A minibinder against a FeeM-type protein from Zoogloea

The target was a Zoogloea protein containing the catalytic core domain of the N-acyl amino acid synthase FeeM. Its site comprised a beta strand and neighbouring helices and loops, faced by a strand and a helix of a 64-residue minibinder. Nothing was measured in a laboratory: structures were predicted, and each effect was judged by computation.

Target sequence: MRQLIERRYAWRGLPAHPESCSPANSITLAASCGEEVFGTATLGLDGPGGLHADQLYSHELALLRGPGVRLCEITRLALDTPHNTLEVLGSLFNLIYIHGRLIRGATDLVIEVHPRHVGFYRRMLGFVQLGEEKPCPRVGNAPAVLLHLDLSHVDRQIALLEVTPSCEARSLYTYFLSSDEQEDVLSACG

Starting binder, the initial working design: MYDIYITLNFYKKNGKPVLTLKLRIEIENEEDLKEALKDTKIFKEVIKRQFEKRGYIFFYELER

Predicted structure:
């Protein structure tokens, strides 16, 4: 019994999901080195049931929703940022972009994060705070803020790195495949 | 509900530890299964290309 439970906990960076809030596939990614899990994220698409973020931020999300807007959200986001995690974190966000933006047509991405992480997401990906600090019941009333990323910003960052690779911007976008490489994969696997 | 688990293992020739990446794709219903399998092909190829560019060598994958 205990050994079976311990084997299942090889995915402990992937907490048991709450119910899906969308009929589309959800993607949960976990990264480890040896036994140490250091990054997880789950992508969910907006739909008739809404987003998890609507619990605290329905007003802010209502202002974003409109003609041509297709939201997605990241949940179950857990980051332990030891030295070598940036490669994997960049890979995780590239997959989120490919699935959410390129395959599913999302326009805007939101995440709820602990306020201590706001600076990281702003600097590394260009997130902007949209919602004020509130206690989040889903994580034991720990404080959360709502961050927003326009996915056209991601399009522009990828394009910028293709024409200016020596740019000194230090971001997770440096780990993304180029636009051509991403299109090649989509075509070859399509 | 269906789950697809993909495990990708990598190592570097210079003796760096094996890097393991695990993907879990959750599928609500059987009608989405074909699309999810297509997504797994895309994700595997993306990760392989990203890490091979950084000197990792693809070791093998497990699917459960």

The first variant changed binder Ile27 to Asn, Ala36 to Tyr and Val46 to Ile. Ile27 had grazed target Asn25, Ala36 had no steady partner, and Val46 had rested against target Leu95, Ile98, Leu177 and Val185. With these substitutions present, the binder's hold was predicted to loosen. Asn27 lost its contact, but Ile46 kept its partners and Tyr36 hydrogen-bonded to target Arg104, leaving the cause unclear.

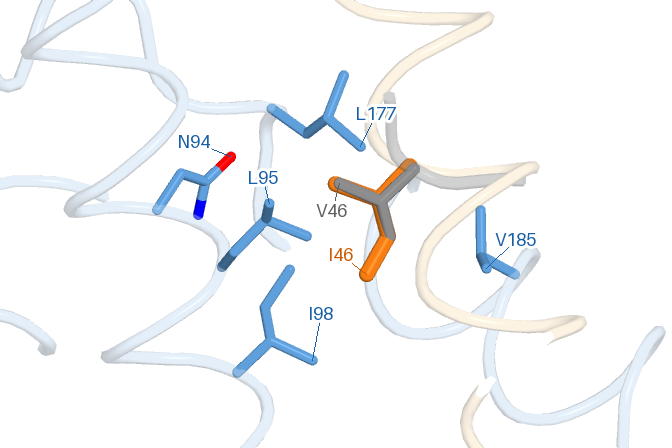
Val46 to Ile near target Leu95, Ile98 and Val185, with the old side chain gray, the new orange and target residues blue. Throughout, dashed lines are the polar contacts of just the one model drawn; the text counts only contacts that most of the models share.

Leu19 to Gly, Leu23 to Gly and Glu45 to Lys replaced residues lying against target Phe38 and Val88, Leu29, and Val185, respectively. Between variant and working design, the predicted advantage went to the working design. Lys45 still reached Val185, but both glycines only brushed the target. Lost hydrophobic contact and a more flexible strand were plausible causes.

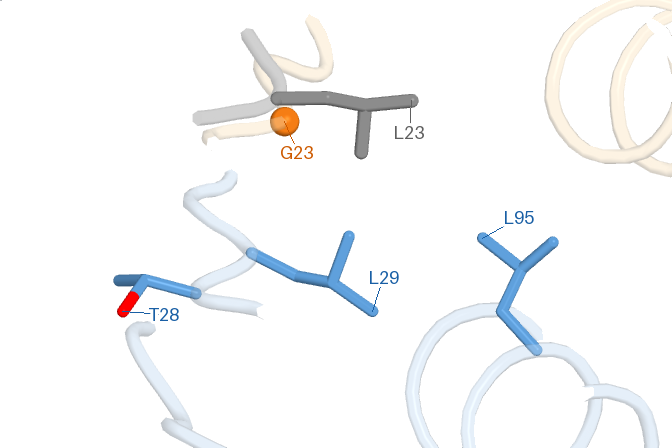
Leu23 to Gly beside target Thr28, Leu29 and Leu95.

Next came Asp32 to Asn, Glu35 to Asn and Phe51 to Met. Asp32 had skimmed target Asn25, Glu35 had no steady partner, and Phe51 had leaned on target Glu87 and Ser91. The substitutions undermined the modelled interaction. Met51 scarcely reached Ser91, and hydrogen bonds to target Ser26 and Glu87 disappeared, suggesting that the ring had helped seat the helix.

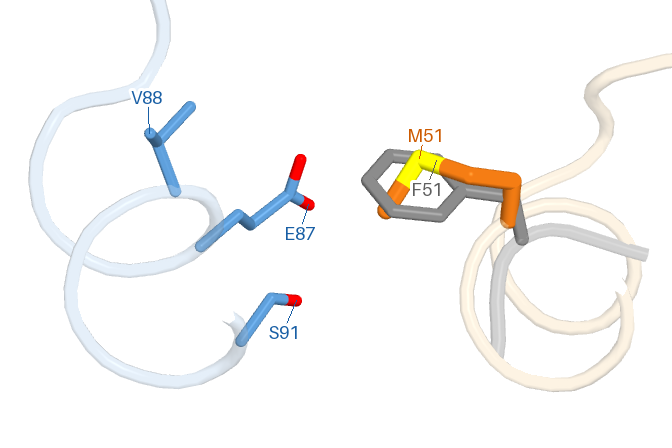
Phe51 to Met beside target Glu87, Val88 and Ser91.

Another variant combined Glu26 to Arg, Glu45 to Ala and Arg49 to Tyr. Glu26 had hydrogen-bonded to target Ser26, while the other two had contacted target Val185. This variant was computed to bind less strongly than the working design. Arg26 retained backbone pairing and Tyr49 stayed packed, while Ala45 made only light contact, so no single cause stood out.

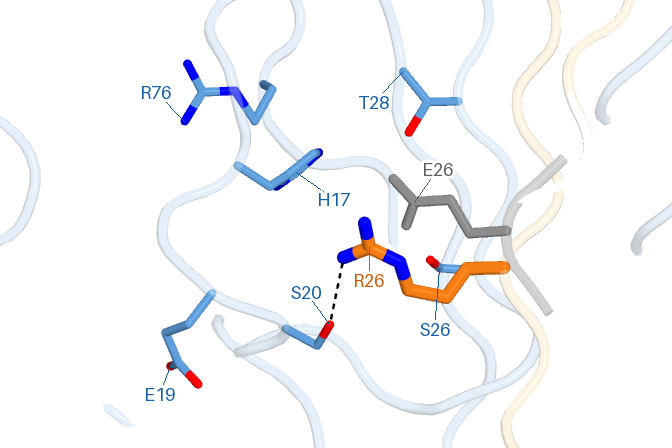
Glu26 to Arg near target Ser26, Thr28 and Arg76.

Leu19 to Gly was then joined by Lys22 to Ser and Phe51 to Leu. Leu19 had met target Phe38, Lys22 the backbone of target Ala30, and Phe51 target Glu87 and Ser91. In prediction, the variant behaved as a compromised binder. Ser22 preserved the backbone bond, but the binder shifted, probably because Gly19 and Leu51 gave up their packing.

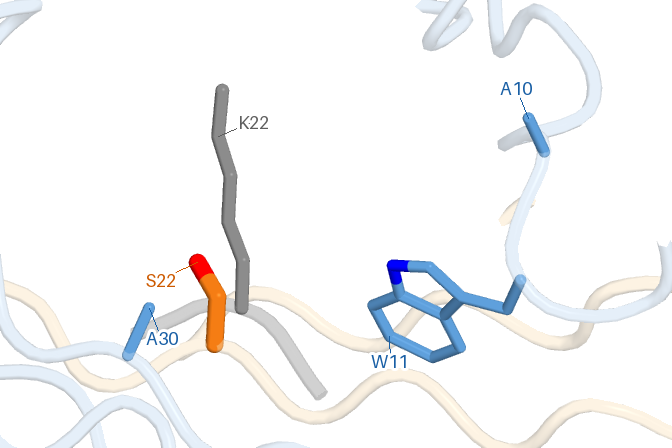
Lys22 to Ser near target Ala10, Trp11 and Ala30.

Leu21 to Ala, Leu23 to Trp and Arg24 to Asn altered strand residues that had engaged target Ala31, Leu29 and Thr28, respectively. Were they adopted, the target was expected to be held more weakly. The binder moved, losing close packing and the backbone bond to Thr28. Tryptophan may have been too bulky, though its effect was not isolated.

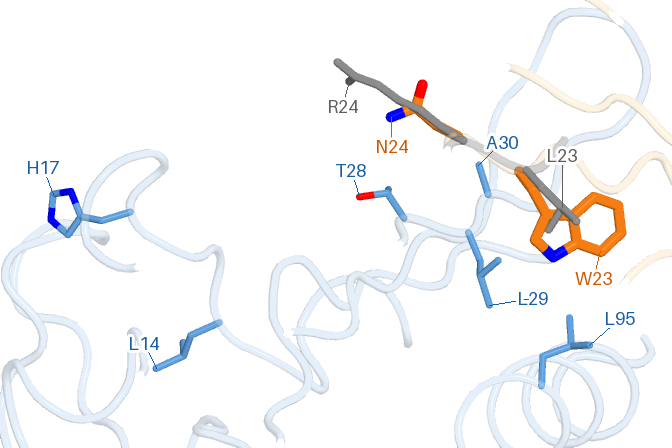
Arg24 to Asn and Leu23 to Trp near target Thr28, Leu29 and Ala30.

Arg24 to Lys, Phe43 to Met and Glu45 to Asp followed. Arg24 had paired with target Thr28, Phe43 had nestled among target Ile27, Leu95 and His99, and Glu45 had touched target Val185. With these in place, the predicted hold stayed about the same, and the starting design was retained. All those contacts persisted, consistent with substitutions that conserved charge or hydrophobicity.

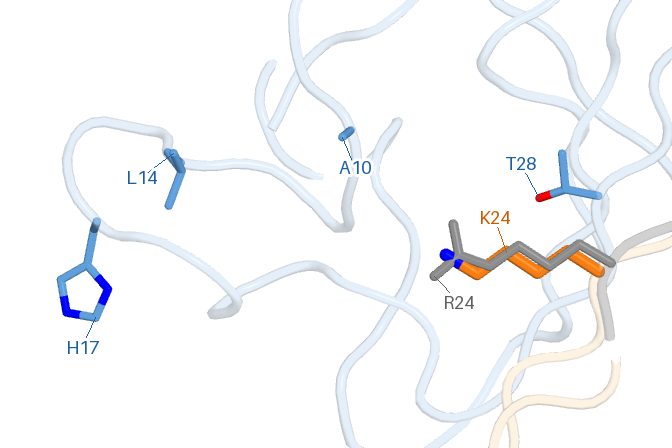
Arg24 to Lys near target Leu14, His17 and Thr28.

Val18 to Ile, Arg24 to Gln and Glu26 to Thr came together. Val18 had grazed target Cys33 and Gly34, while Arg24 and Glu26 had paired with target Thr28 and Ser26. Against the working design, the predicted advantage went to the variant, which replaced it. Thr26 packed against target Ser22 and added backbone pairing with target Asn25, while binder Tyr56 hydrogen-bonded to target Asn84. Arg26 had also reached Asn25, so threonine's preference for strands may have mattered more than that bond.

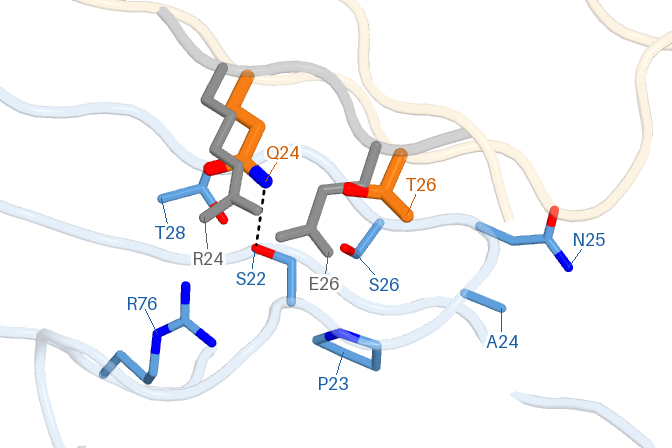
Glu26 to Thr and Arg24 to Gln near target Ser22, Asn25, Ser26 and Thr28.

On this background came Leu19 to Ala, Leu21 to Ile and Ala36 to Thr. The leucines had contacted target Phe38 and Ala31, while Ala36 lacked a steady partner. Owing to these substitutions, the modelled interaction was severely undermined. Ala19 no longer reached Phe38, and Ile21 met target Val88 instead of Ala31, suggesting poorer packing along the strand.

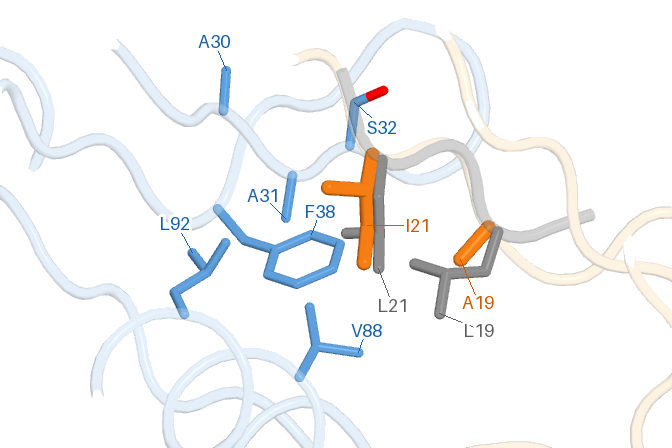
Leu21 to Ile and Leu19 to Ala near target Ala31, Phe38 and Val88.

Leu19 to Ala was also combined with Phe51 to Leu and Leu62 to Ile. Leu19 had rested on target Phe38 and Phe51 on target Val88 and Ser91, while Leu62 made no lasting contact. The variant was predicted to bind less strongly than the working design. Ala19 only brushed target Ser32 and Leu51 disengaged, so both probably lacked the necessary reach.

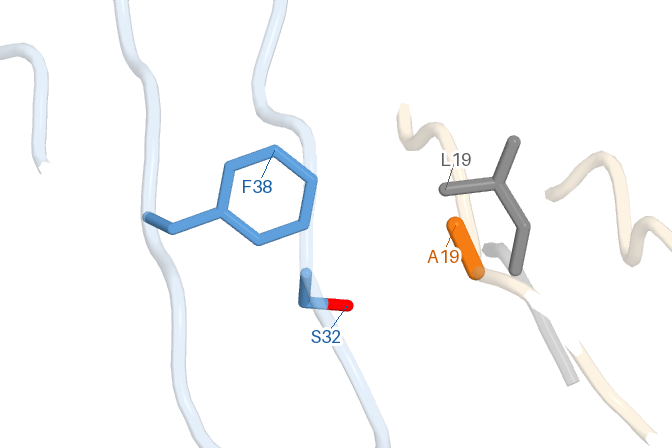
Leu19 to Ala beside target Ser32 and Phe38.

Leu21 to Pro, Ile25 to Thr and Glu28 to Leu replaced residues touching target Ala31, Ile27 and Ala24, respectively. The variant was modelled as a greatly compromised binder. It could not be placed reliably, so its contacts were unknown. Proline, lacking a backbone amide hydrogen, may have disrupted the strand.

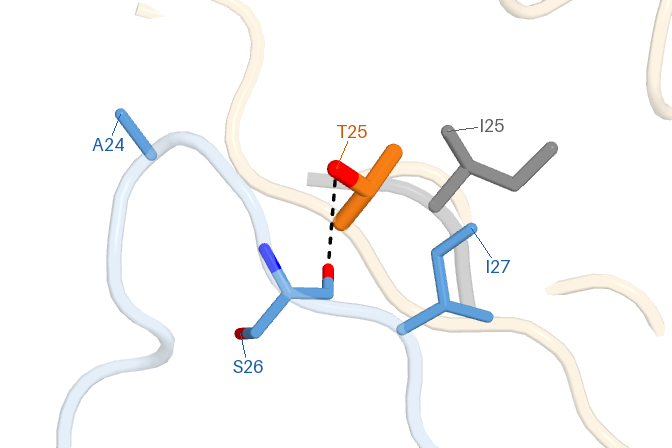
Ile25 to Thr near target Ala24, Ser26 and Ile27.

Ile18 to Val, Leu23 to Ala and Gln50 to His followed. Ile18 had skimmed target Ser32 through Gly34, Leu23 had lain against target Leu29, and Gln50 had hydrogen-bonded to target Ser91 and Asn94. With these adopted, the target was expected to be held far more tightly, and the variant became the working design. His50 kept those bonds and added packing against target Asn94 and Leu95. Ala23 met target Ile27, while binder Phe43 reached target Leu29 and Ile103. Alanine may have made room for Phe43 without glycine's flexibility, and histidine offered a ring with polar atoms, but their contributions were not separated.

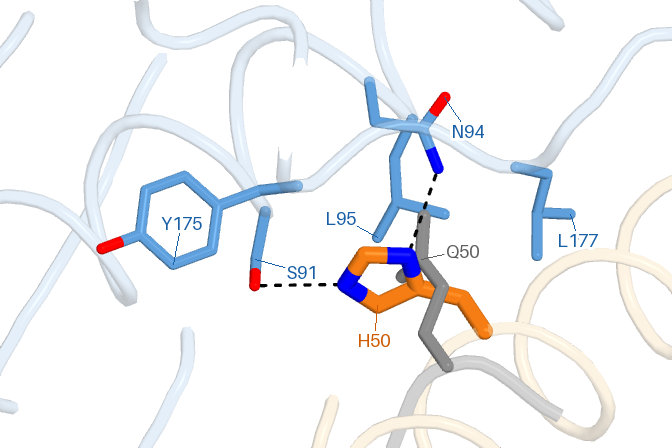
Gln50 to His beside target Ser91, Asn94 and Leu95.

The next variant carried Ala36 to Thr, Lys38 to Gln and Asp39 to Tyr. Only Asp39 had a steady partner, target Ile103. With these present, the predicted hold loosened greatly. Tyr39 still touched Ile103, but binder Phe43 lost target Leu29 and binder His50 its bond to target Asn94. The larger side chain may have nudged the helix.

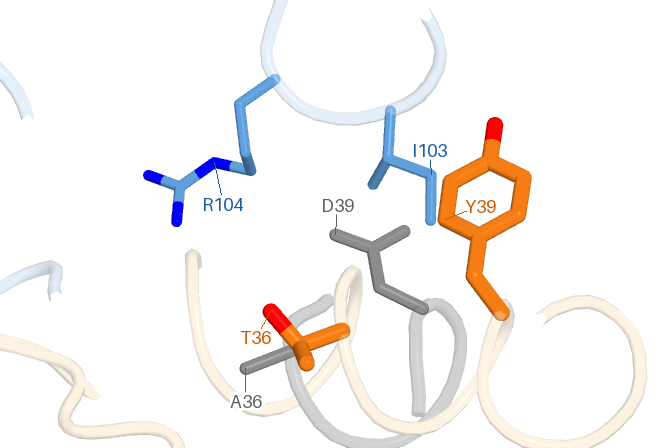
Asp39 to Tyr and Ala36 to Thr near target Ile103 and Arg104.

Asp39 to Tyr also accompanied Ile42 to Ala and Phe51 to Leu. Asp39 had met target Ile103, Ile42 target Ile103, Leu186 and Cys189, and Phe51 target Ser91 and Leu95. In predicted binding, the working design had a large advantage. Tyr39 kept Ile103, but Ala42 lost it and Leu51 again disengaged, which plausibly left the helix less well supported.

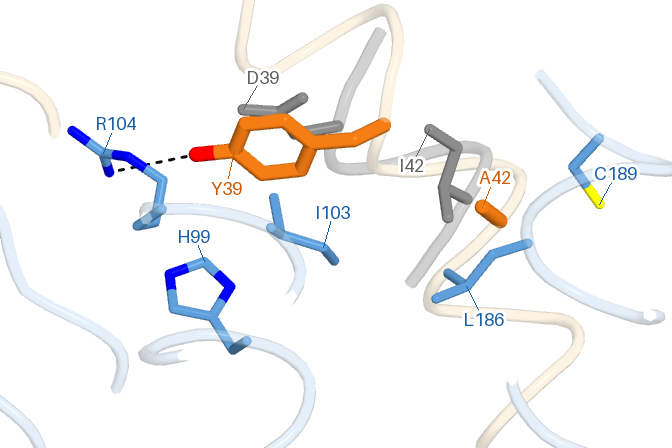
Ile42 to Ala and Asp39 to Tyr near target Ile103, Leu186 and Cys189.

Arg49 to His, His50 to Phe and Arg54 to Lys were made together. The arginines had formed salt bridges with target Asp184 and Glu87, and His50 had bonded to target Ser91 and Asn94. These substitutions sharply undermined the computed interaction. The binder shifted, and although Phe50 packed broadly, those polar links vanished. Hydrophobic contact apparently could not replace them.

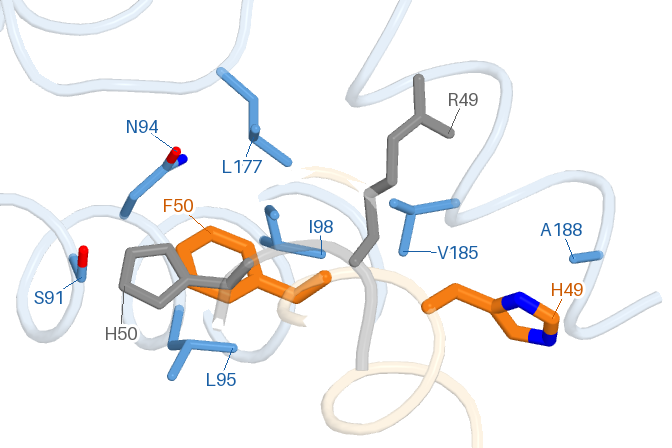
His50 to Phe and Arg49 to His near target Ser91, Asn94 and Val185.

The best design carried Leu23 to Ala, Arg24 to Gln, Glu26 to Thr and Gln50 to His, with position 18 back to valine. Its interface was modelled confidently, and it was predicted to bind far better than the start.

Final sequence: MYDIYITLNFYKKNGKPVLTLKAQITIENEEDLKEALKDTKIFKEVIKRHFEKRGYIFFYELER

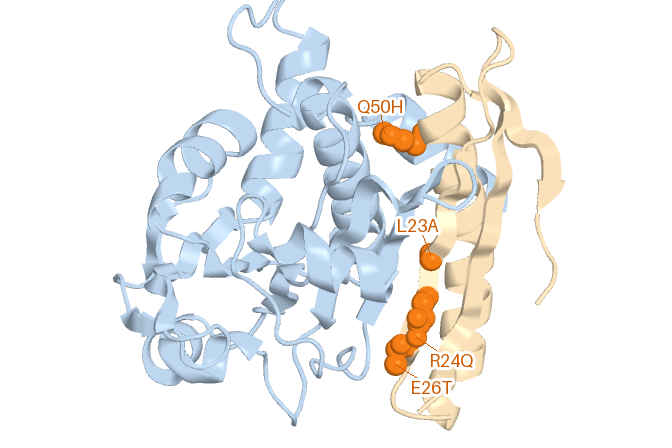
The final complex, with the target pale blue, the binder pale orange and side chains differing from the start as orange spheres.

Because substitutions came in groups, preferences at single positions remained inferences. The predictions favored a binder strand paired with the target's backbone from Asn25 to Ser32, carrying leucines at 19 and 21, a small alanine at 23, glutamine at 24 and threonine at 26. On the binder helix, they favored hydrophobic residues at 42, 43 and 46, histidine at 50 for target Ser91 and Asn94, phenylalanine at 51, and arginines at 49 and 54 facing target Asp184 and Glu87. They disfavored variants with glycine or proline in the strand, smaller side chains at 19 or 51, bulky aromatics at 23 or 39, or a ring unable to hydrogen-bond at 50.